Sequence variants of a nanobody designed against a Caldisphaera UPF0033 protein

The target is a UPF0033 domain-containing protein from Caldisphaera.

Target sequence: MKKIDLTNLDCPEPMVLAYRELSKLDQGEEVEIIMDNEDCAYSSYNLIKNSGVALVTIVNETNKLYKLHVIKLRDLRNSMFAL

Starting nanobody, numbered sequentially along the chain: EVQLVESGGGLVQPGRSLTLSCAASGFPVSRNWVGWYRQAPGKQRELVAAIFFDYIQYADSVKGRFTISRDNAKNSIYLQMNSLRPEDTALYYCAALLVDTERWYWGQGTQVTVSS

The predicted pose of the binder on its target:
């Protein structure tokens, strides 16, 4: 499973980079994304959840560490984020 | 070539309204982080409002008074500023963070001055 460290970045960079990583995933691939900005982590979770192309969960570790687990379900070309 | 061109700044009295416009070229506003930032003299640049797909963010100081909007057909974003206060006085920038380049692009800024 690929692991992406997006800590020590100011919003919106983690959110934009998370979307770029989602767009690179093939169907059935998984990624773990780590962030340390609460607003950006939950906004990224909602962006990915609403995309319709992936399953996503978010876990709040203590002290502002957030882990997003993403499983790609289908190609972005068939979603509102495709283009 | 990426360009961001702001307009609509000016001098207004407290409590009045202004609308800022930002015309973007070289990338679609519909698929990238775009927003408004401001810098007052002697202060750090701060986020005012931004939009990325369905995500919208506001600075706490402007919530309920300012509204960001996006017109994909005109490839533009707007900032409706209501109930303006002297502390809103600043140079307002349109800015974008592009997904494909992972780079920031900035406009030249438009001055908003709120004074009696």
């Amino acid at each position: 499973m690929k692991k992406i460290d997006l800590t020590n970045l100011d919003c919106p960079e983690p959110m934009v980079l998370a979307y770029r990583e989602l767009s690179k995933l093939d169907q059935g691939e998984e990624v773990e994304i780590i962030m340390d900005n609460e607003d950006c982590a939950y906004s990224s979770y909602n962006l990915i959840k609403n995309s319709g192309v992936a399953l996503v969960t978010i876990v709040n570790e203590t002290n502002k560490l957030y882990k997003l687990h993403v499983i790609k379900l289908r190609d972005l070309r068939n979603s509102m984020f495709a283009l | 070539e990426v360009q961001l061109v702001e307009s609509g700044g000016g001098l207004v009295q407290p409590g009045r309204s202004l609308t800022l416009s930002c015309a973007a070229s070289g990338f679609p506003v519909s698929r990238n982080w775009v927003g408004w930032y401001r810098q007052a003299p002697g202060k750090q640049r701060e986020l005012v409002a931004a939009i990325f797909f369905d995500y919208i963010q506001y600075a706490d100081s402007v919530k309920g008074r300012f509204t960001i909007s996006r017109d994909n057909a005109k490839n533009s974003i707007y900032l409706q500023m209501n109930s303006l206060r002297p502390e809103d006085t600043a140079l307002y920038y349109c800015a974008a963070l592009l997904v494909d380049t992972e780079r920031w692009y900035w406009g030249q800024g438009t001055q908003v001055t709120v004074s009696s």

All structures and effects on binding described here are computed predictions, not laboratory measurements.

Candidate 1. The mutation Asp100→Glu lies in the binder's CDR3 loop, where the aspartate makes a backbone hydrogen bond to target Arg20. It is predicted to strengthen binding, and this candidate becomes the working design. Glu100 keeps that bond, and binder Trp104 gains a hydrogen bond to target Glu13. Since the charge is unchanged, the benefit may come from a small adjustment of the loop.

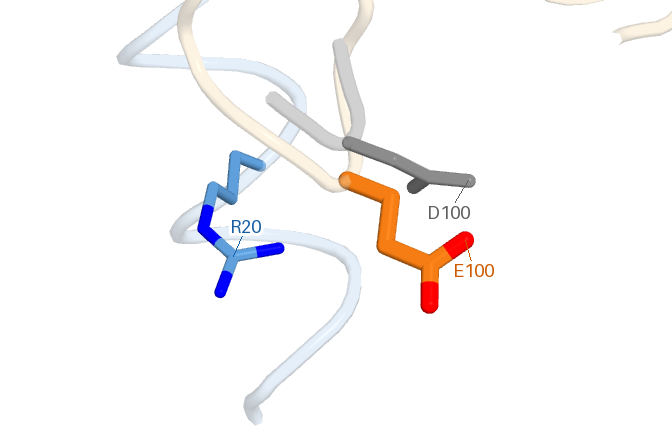
Asp100→Glu beside target Arg20, with the old side chain in gray, the new one in orange and the target in blue. Dashes in these pictures mark polar contacts in a single prediction; the text follows the consensus of the predictions, so the two can differ.

Candidate 2. Gln57→Lys changes a CDR2 residue that has no consistent contact with the target. The candidate is predicted to bind better, so Lys57 is carried forward. The lysine forms a salt bridge with target Asp39, suggesting that its length and positive charge let it engage a group the glutamine leaves unused.

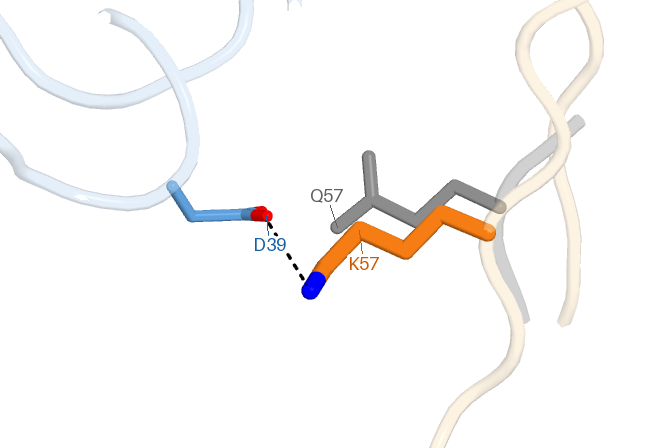
Gln57→Lys with target Asp39.

Candidate 3. Val99→Ile enlarges a CDR3 residue that rests against target Val16, Tyr19 and Arg20 and makes a backbone hydrogen bond to Arg20. Binding is predicted to weaken, and Val99 stays. Isoleucine preserves the other contacts but loses Tyr19, so its extra carbon probably fits poorly against this helix.

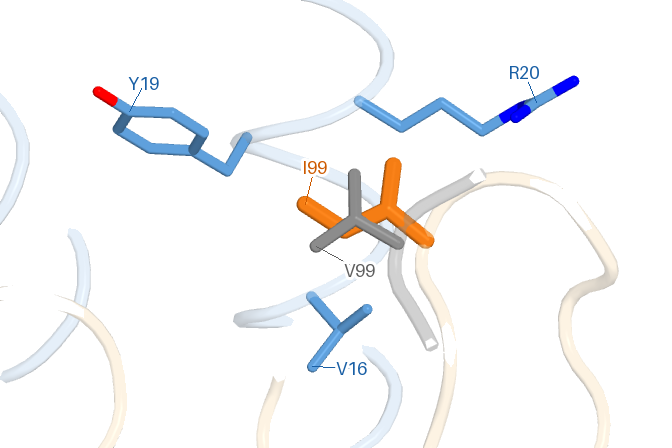
Val99→Ile with target Val16, Tyr19 and Arg20.

Candidate 4. Phe52→Leu removes a CDR2 ring that sits among target Met15, Val16, Tyr19 and Leu47. This candidate is predicted to bind far worse and is set aside. No reliable model of the complex emerges, so the leucine's contacts are unknown. A smaller, branched side chain plausibly leaves much of this hydrophobic patch unfilled.

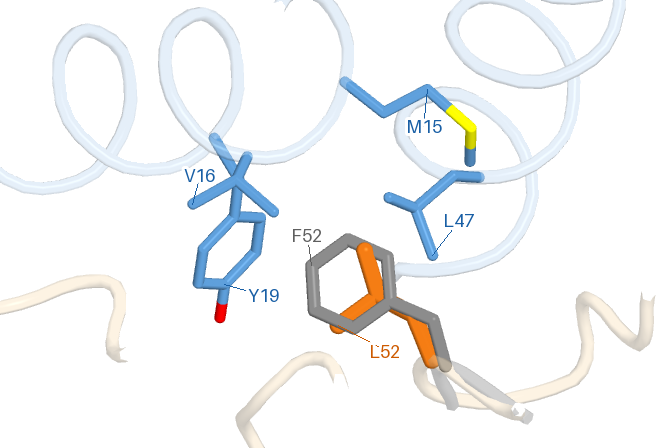
Phe52→Leu with target Met15, Val16, Tyr19 and Leu47.

Candidate 5. Phe52→Trp + Phe53→Leu + Trp104→Lys alters three aromatic residues. Phe52 occupies the patch just described, Phe53 touches target Tyr19 and Leu47, and Trp104 lies against target Pro12 while hydrogen bonding to Glu13. The combination is predicted to weaken binding greatly and is dropped. The nanobody can no longer be placed with confidence. Crowding at position 52 or loss of the ring at 104 could be responsible, but the effects are not separated.

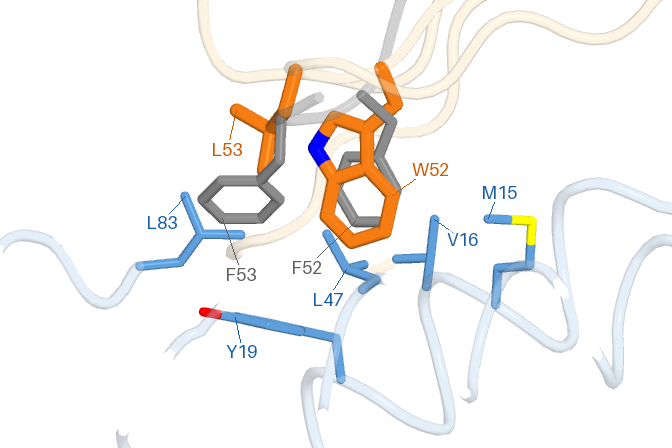
Phe52→Trp + Phe53→Leu with target Met15, Val16, Tyr19, Leu47 and Leu83.

Candidate 6. Leu98→Trp puts a large ring at a CDR3 position that only grazes target Val16. Predicted binding is far worse, and the working design keeps leucine. The bound arrangement is too uncertain for contacts to explain the result, although the added bulk might displace the neighboring binder residues Leu97 and Val99.

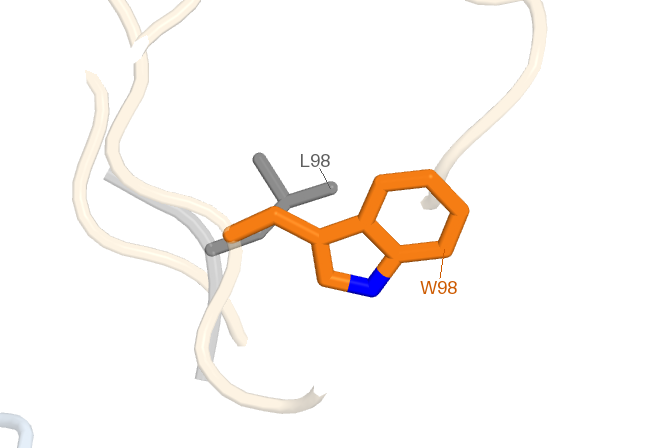
Leu98→Trp, with no target residue near enough to be drawn.

Candidate 7. Phe53→Ile + Tyr55→His + Val99→Glu spans CDR2 and CDR3. On the target, Phe53 meets Tyr19 and Leu47, Tyr55 meets Met15 and Ser43, and Val99 meets Val16, Tyr19 and Arg20. The candidate is predicted to bind far worse and is not kept. Ile53 retains both partners, but His55 keeps only Met15 and Glu99 only Arg20, while binder Glu100 loses its backbone bond to Arg20. A charge on the nonpolar surface at position 99 is a likely cost, though this candidate does not isolate it.

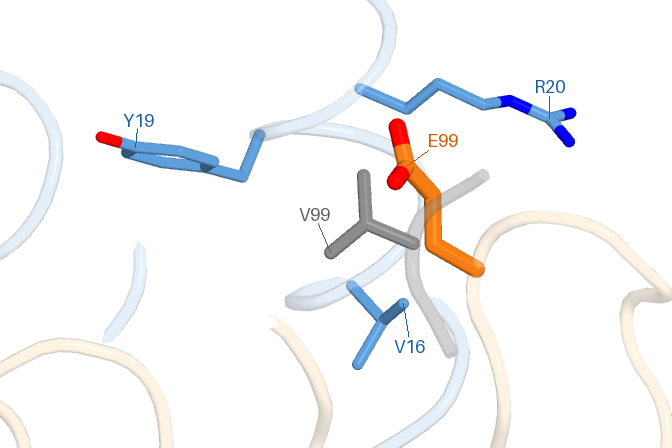
Val99→Glu with target Val16, Tyr19 and Arg20.

Candidate 8. Phe53→Leu now appears alone, replacing the ring that touches target Tyr19 and Leu47. Predicted binding is about the same, and the working design is unchanged. Leucine reaches both residues, so aromaticity seems unnecessary here. The loss in candidate 5 therefore probably owes more to its other mutations.

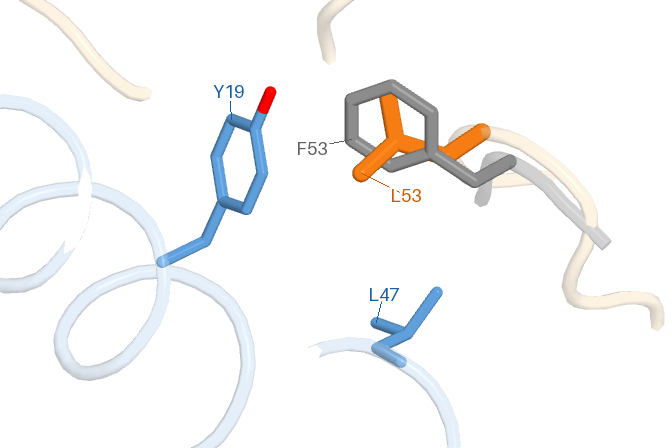
Phe53→Leu with target Tyr19 and Leu47.

Candidate 9. Phe52→Met substitutes a flexible chain for the ring lying among target Met15, Val16, Tyr19 and Leu47. The mutation is predicted to weaken binding, so Phe52 remains. Methionine still touches all four residues. It may adapt to the patch more readily than leucine while lacking the broad, rigid face of phenylalanine.

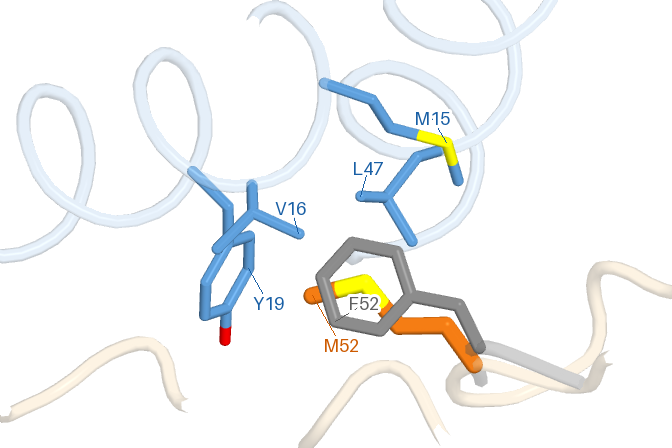
Phe52→Met with target Met15, Val16, Tyr19 and Leu47.

Candidate 10. Trp33→Tyr shrinks the CDR1 side chain that lies against target Pro12. The candidate is predicted to bind worse and is set aside. Tyr33 touches both Pro12 and target Val16, but reaching another residue need not mean tighter packing. The larger indole of tryptophan probably covers the proline better.

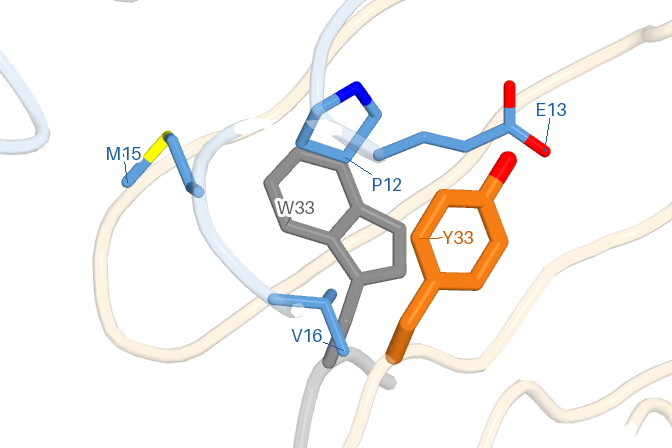
Trp33→Tyr with target Pro12, Glu13, Met15 and Val16.

Candidate 11. Trp33→Phe replaces the same partner of target Pro12 with a ring that has no hydroxyl. Weaker binding is predicted, and Trp33 is retained. Phe33 touches target Pro12 and Val16, and binder Tyr55 picks up Pro12 and Asp39. Meanwhile, binder Lys57 loses its salt bridge, Leu97 loses Pro12 and Val99 loses Val16. As both smaller rings fall short, the size of tryptophan seems to matter.

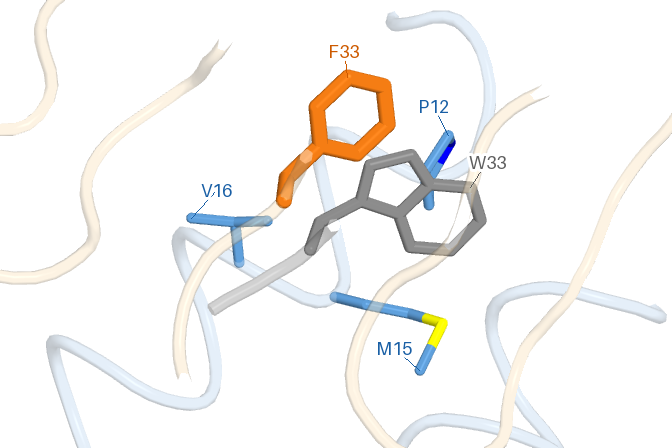
Trp33→Phe with target Pro12, Met15 and Val16.

Candidate 12. The mutations are Phe53→Tyr + Leu98→Val + Glu102→Asp. Phe53 contacts target Tyr19 and Leu47, Leu98 brushes Val16, and Glu102 in CDR3 lies along target Leu17 and Arg20, forming a salt bridge with the latter. Together they are predicted to weaken binding, and none is kept. Tyr53 touches only Tyr19, and Val98 has no stable contact. Asp102 keeps Leu17 but loses Arg20 and sits near target Glu13. Binder Val99 also loses Tyr19, and Glu100 its backbone bond. Repulsion between Asp102 and Glu13 may add to the cost of reduced packing.

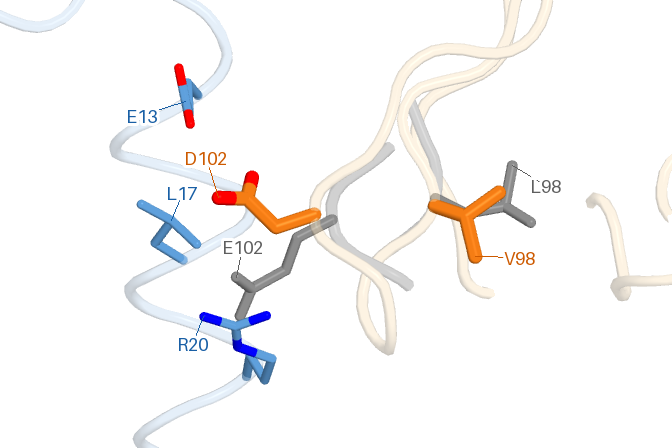
Leu98→Val + Glu102→Asp with target Glu13, Leu17 and Arg20.

Candidate 13. Arg31→Lys + Tyr55→Phe + Leu97→Lys changes one residue in each CDR. Arg31 only skims target Ala82, Tyr55 touches Met15 and Ser43, and Leu97 nestles against Pro12, Glu13 and Val16. Binding is predicted to be far weaker, so the working design stands. No dependable bound structure is obtained. Burying a charge at position 97 is the most plausible cause, as the other mutations are conservative, but it is not tested alone.

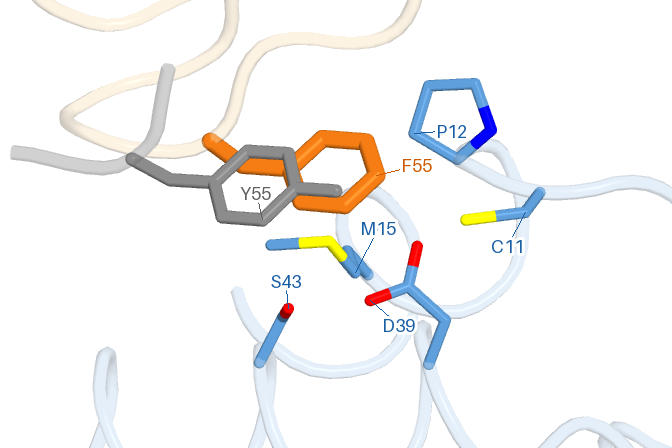
Tyr55→Phe with target Cys11, Pro12, Met15, Asp39 and Ser43.

Candidate 14. Arg31→Ser shortens the CDR1 residue that makes marginal contact with target Ala82. Predicted binding is essentially unchanged, and Arg31 stays. Serine makes no lasting contact, which suggests that this position contributes little.

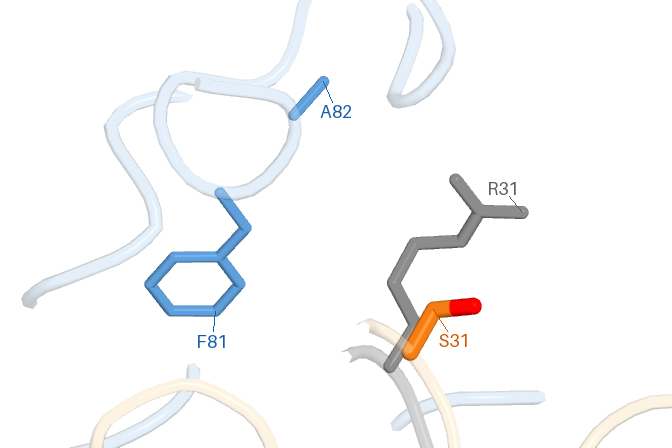
Arg31→Ser with target Phe81 and Ala82.

Candidate 15. Phe53→Val + Tyr55→Val + Glu102→Thr introduces three small, β-branched residues. Beforehand, Phe53 touches target Tyr19 and Leu47, Tyr55 touches Met15 and Ser43, and Glu102 contacts Leu17 and pairs with Arg20. The candidate is predicted to bind better and becomes the working design. Val53 keeps both partners, Val55 shifts to Leu47, and Thr102 retains Leu17 without the salt bridge. Binder Trp33 now reaches target Met15, and Lys57 gains a hydrogen bond to target Ser43. These neighbors may be using space vacated by Tyr55, although no single mutation can be credited.

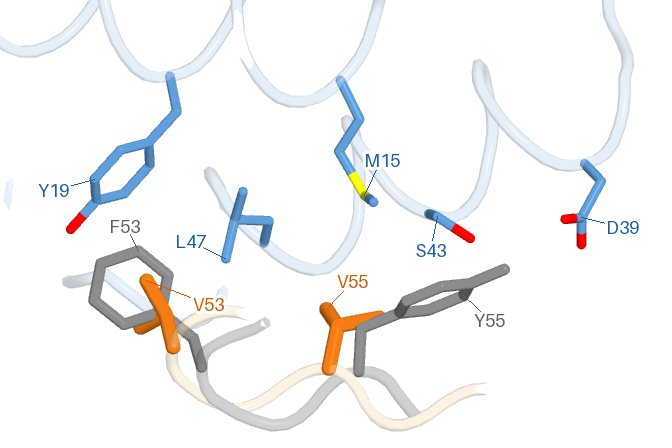
Phe53→Val + Tyr55→Val with target Met15, Tyr19, Asp39, Ser43 and Leu47.

Candidate 16. Val99→Glu, now alone, replaces the valine lying against target Val16, Tyr19 and Arg20. It is predicted to weaken binding greatly and is not carried forward. Glu99 keeps Val16 and Arg20, including the backbone bond, but loses Tyr19, and binder Glu100 loses its own bond to Arg20. Despite the nearby positive charge, the site appears to favor a compact nonpolar residue, consistent with candidates 3 and 7.

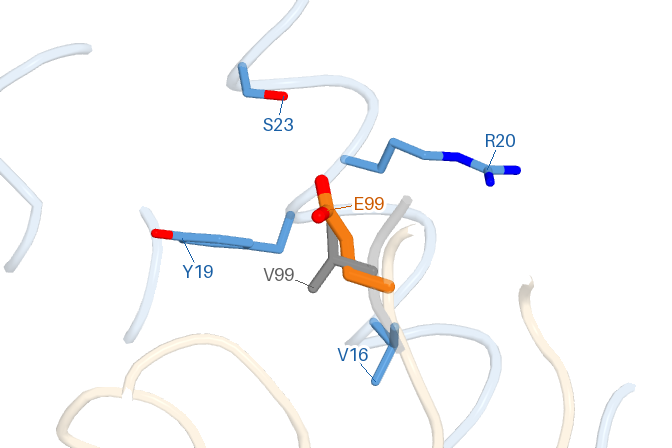
Val99→Glu with target Val16, Tyr19, Arg20 and Ser23.

The best design overall is candidate 15, which carries Phe53→Val + Tyr55→Val + Gln57→Lys + Asp100→Glu + Glu102→Thr. It is predicted to bind far better than the starting nanobody, and its interface is modelled with confidence.

Final sequence: EVQLVESGGGLVQPGRSLTLSCAASGFPVSRNWVGWYRQAPGKQRELVAAIFVDVIKYADSVKGRFTISRDNAKNSIYLQMNSLRPEDTALYYCAALLVETTRWYWGQGTQVTVSS

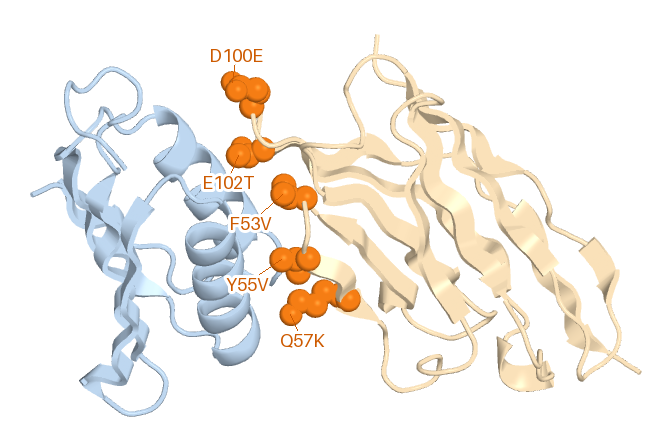
The final complex, with the target in pale blue, the binder in pale orange and side chains that differ from the start as orange spheres.

Against this target, the predictions favor a closely fitted hydrophobic surface over Pro12 and the helical residues Met15, Val16, Tyr19 and Leu47. Binder Trp33, Phe52 and Val99 carry much of it, and each outperforms the replacements tried: a large indole at 33, a phenyl ring at 52 and a compact nonpolar side chain at 99. Leu97 and Trp104 complete the cover of target Pro12, though they are changed only in combinations.

Around this core, the predictions favor Lys57 to engage target Asp39 and Ser43, and glutamate over aspartate at position 100. Small residues at 53, 55 and 102 are favored as a set, even without the salt bridge to target Arg20, and position 31 tolerates serine. The changes to avoid are smaller rings at 33, loss of the ring at 52, tryptophan at 98, and extra bulk or negative charge at 99. Lysine at 97 or 104 and aspartate at 102 are also suspect, on less direct evidence.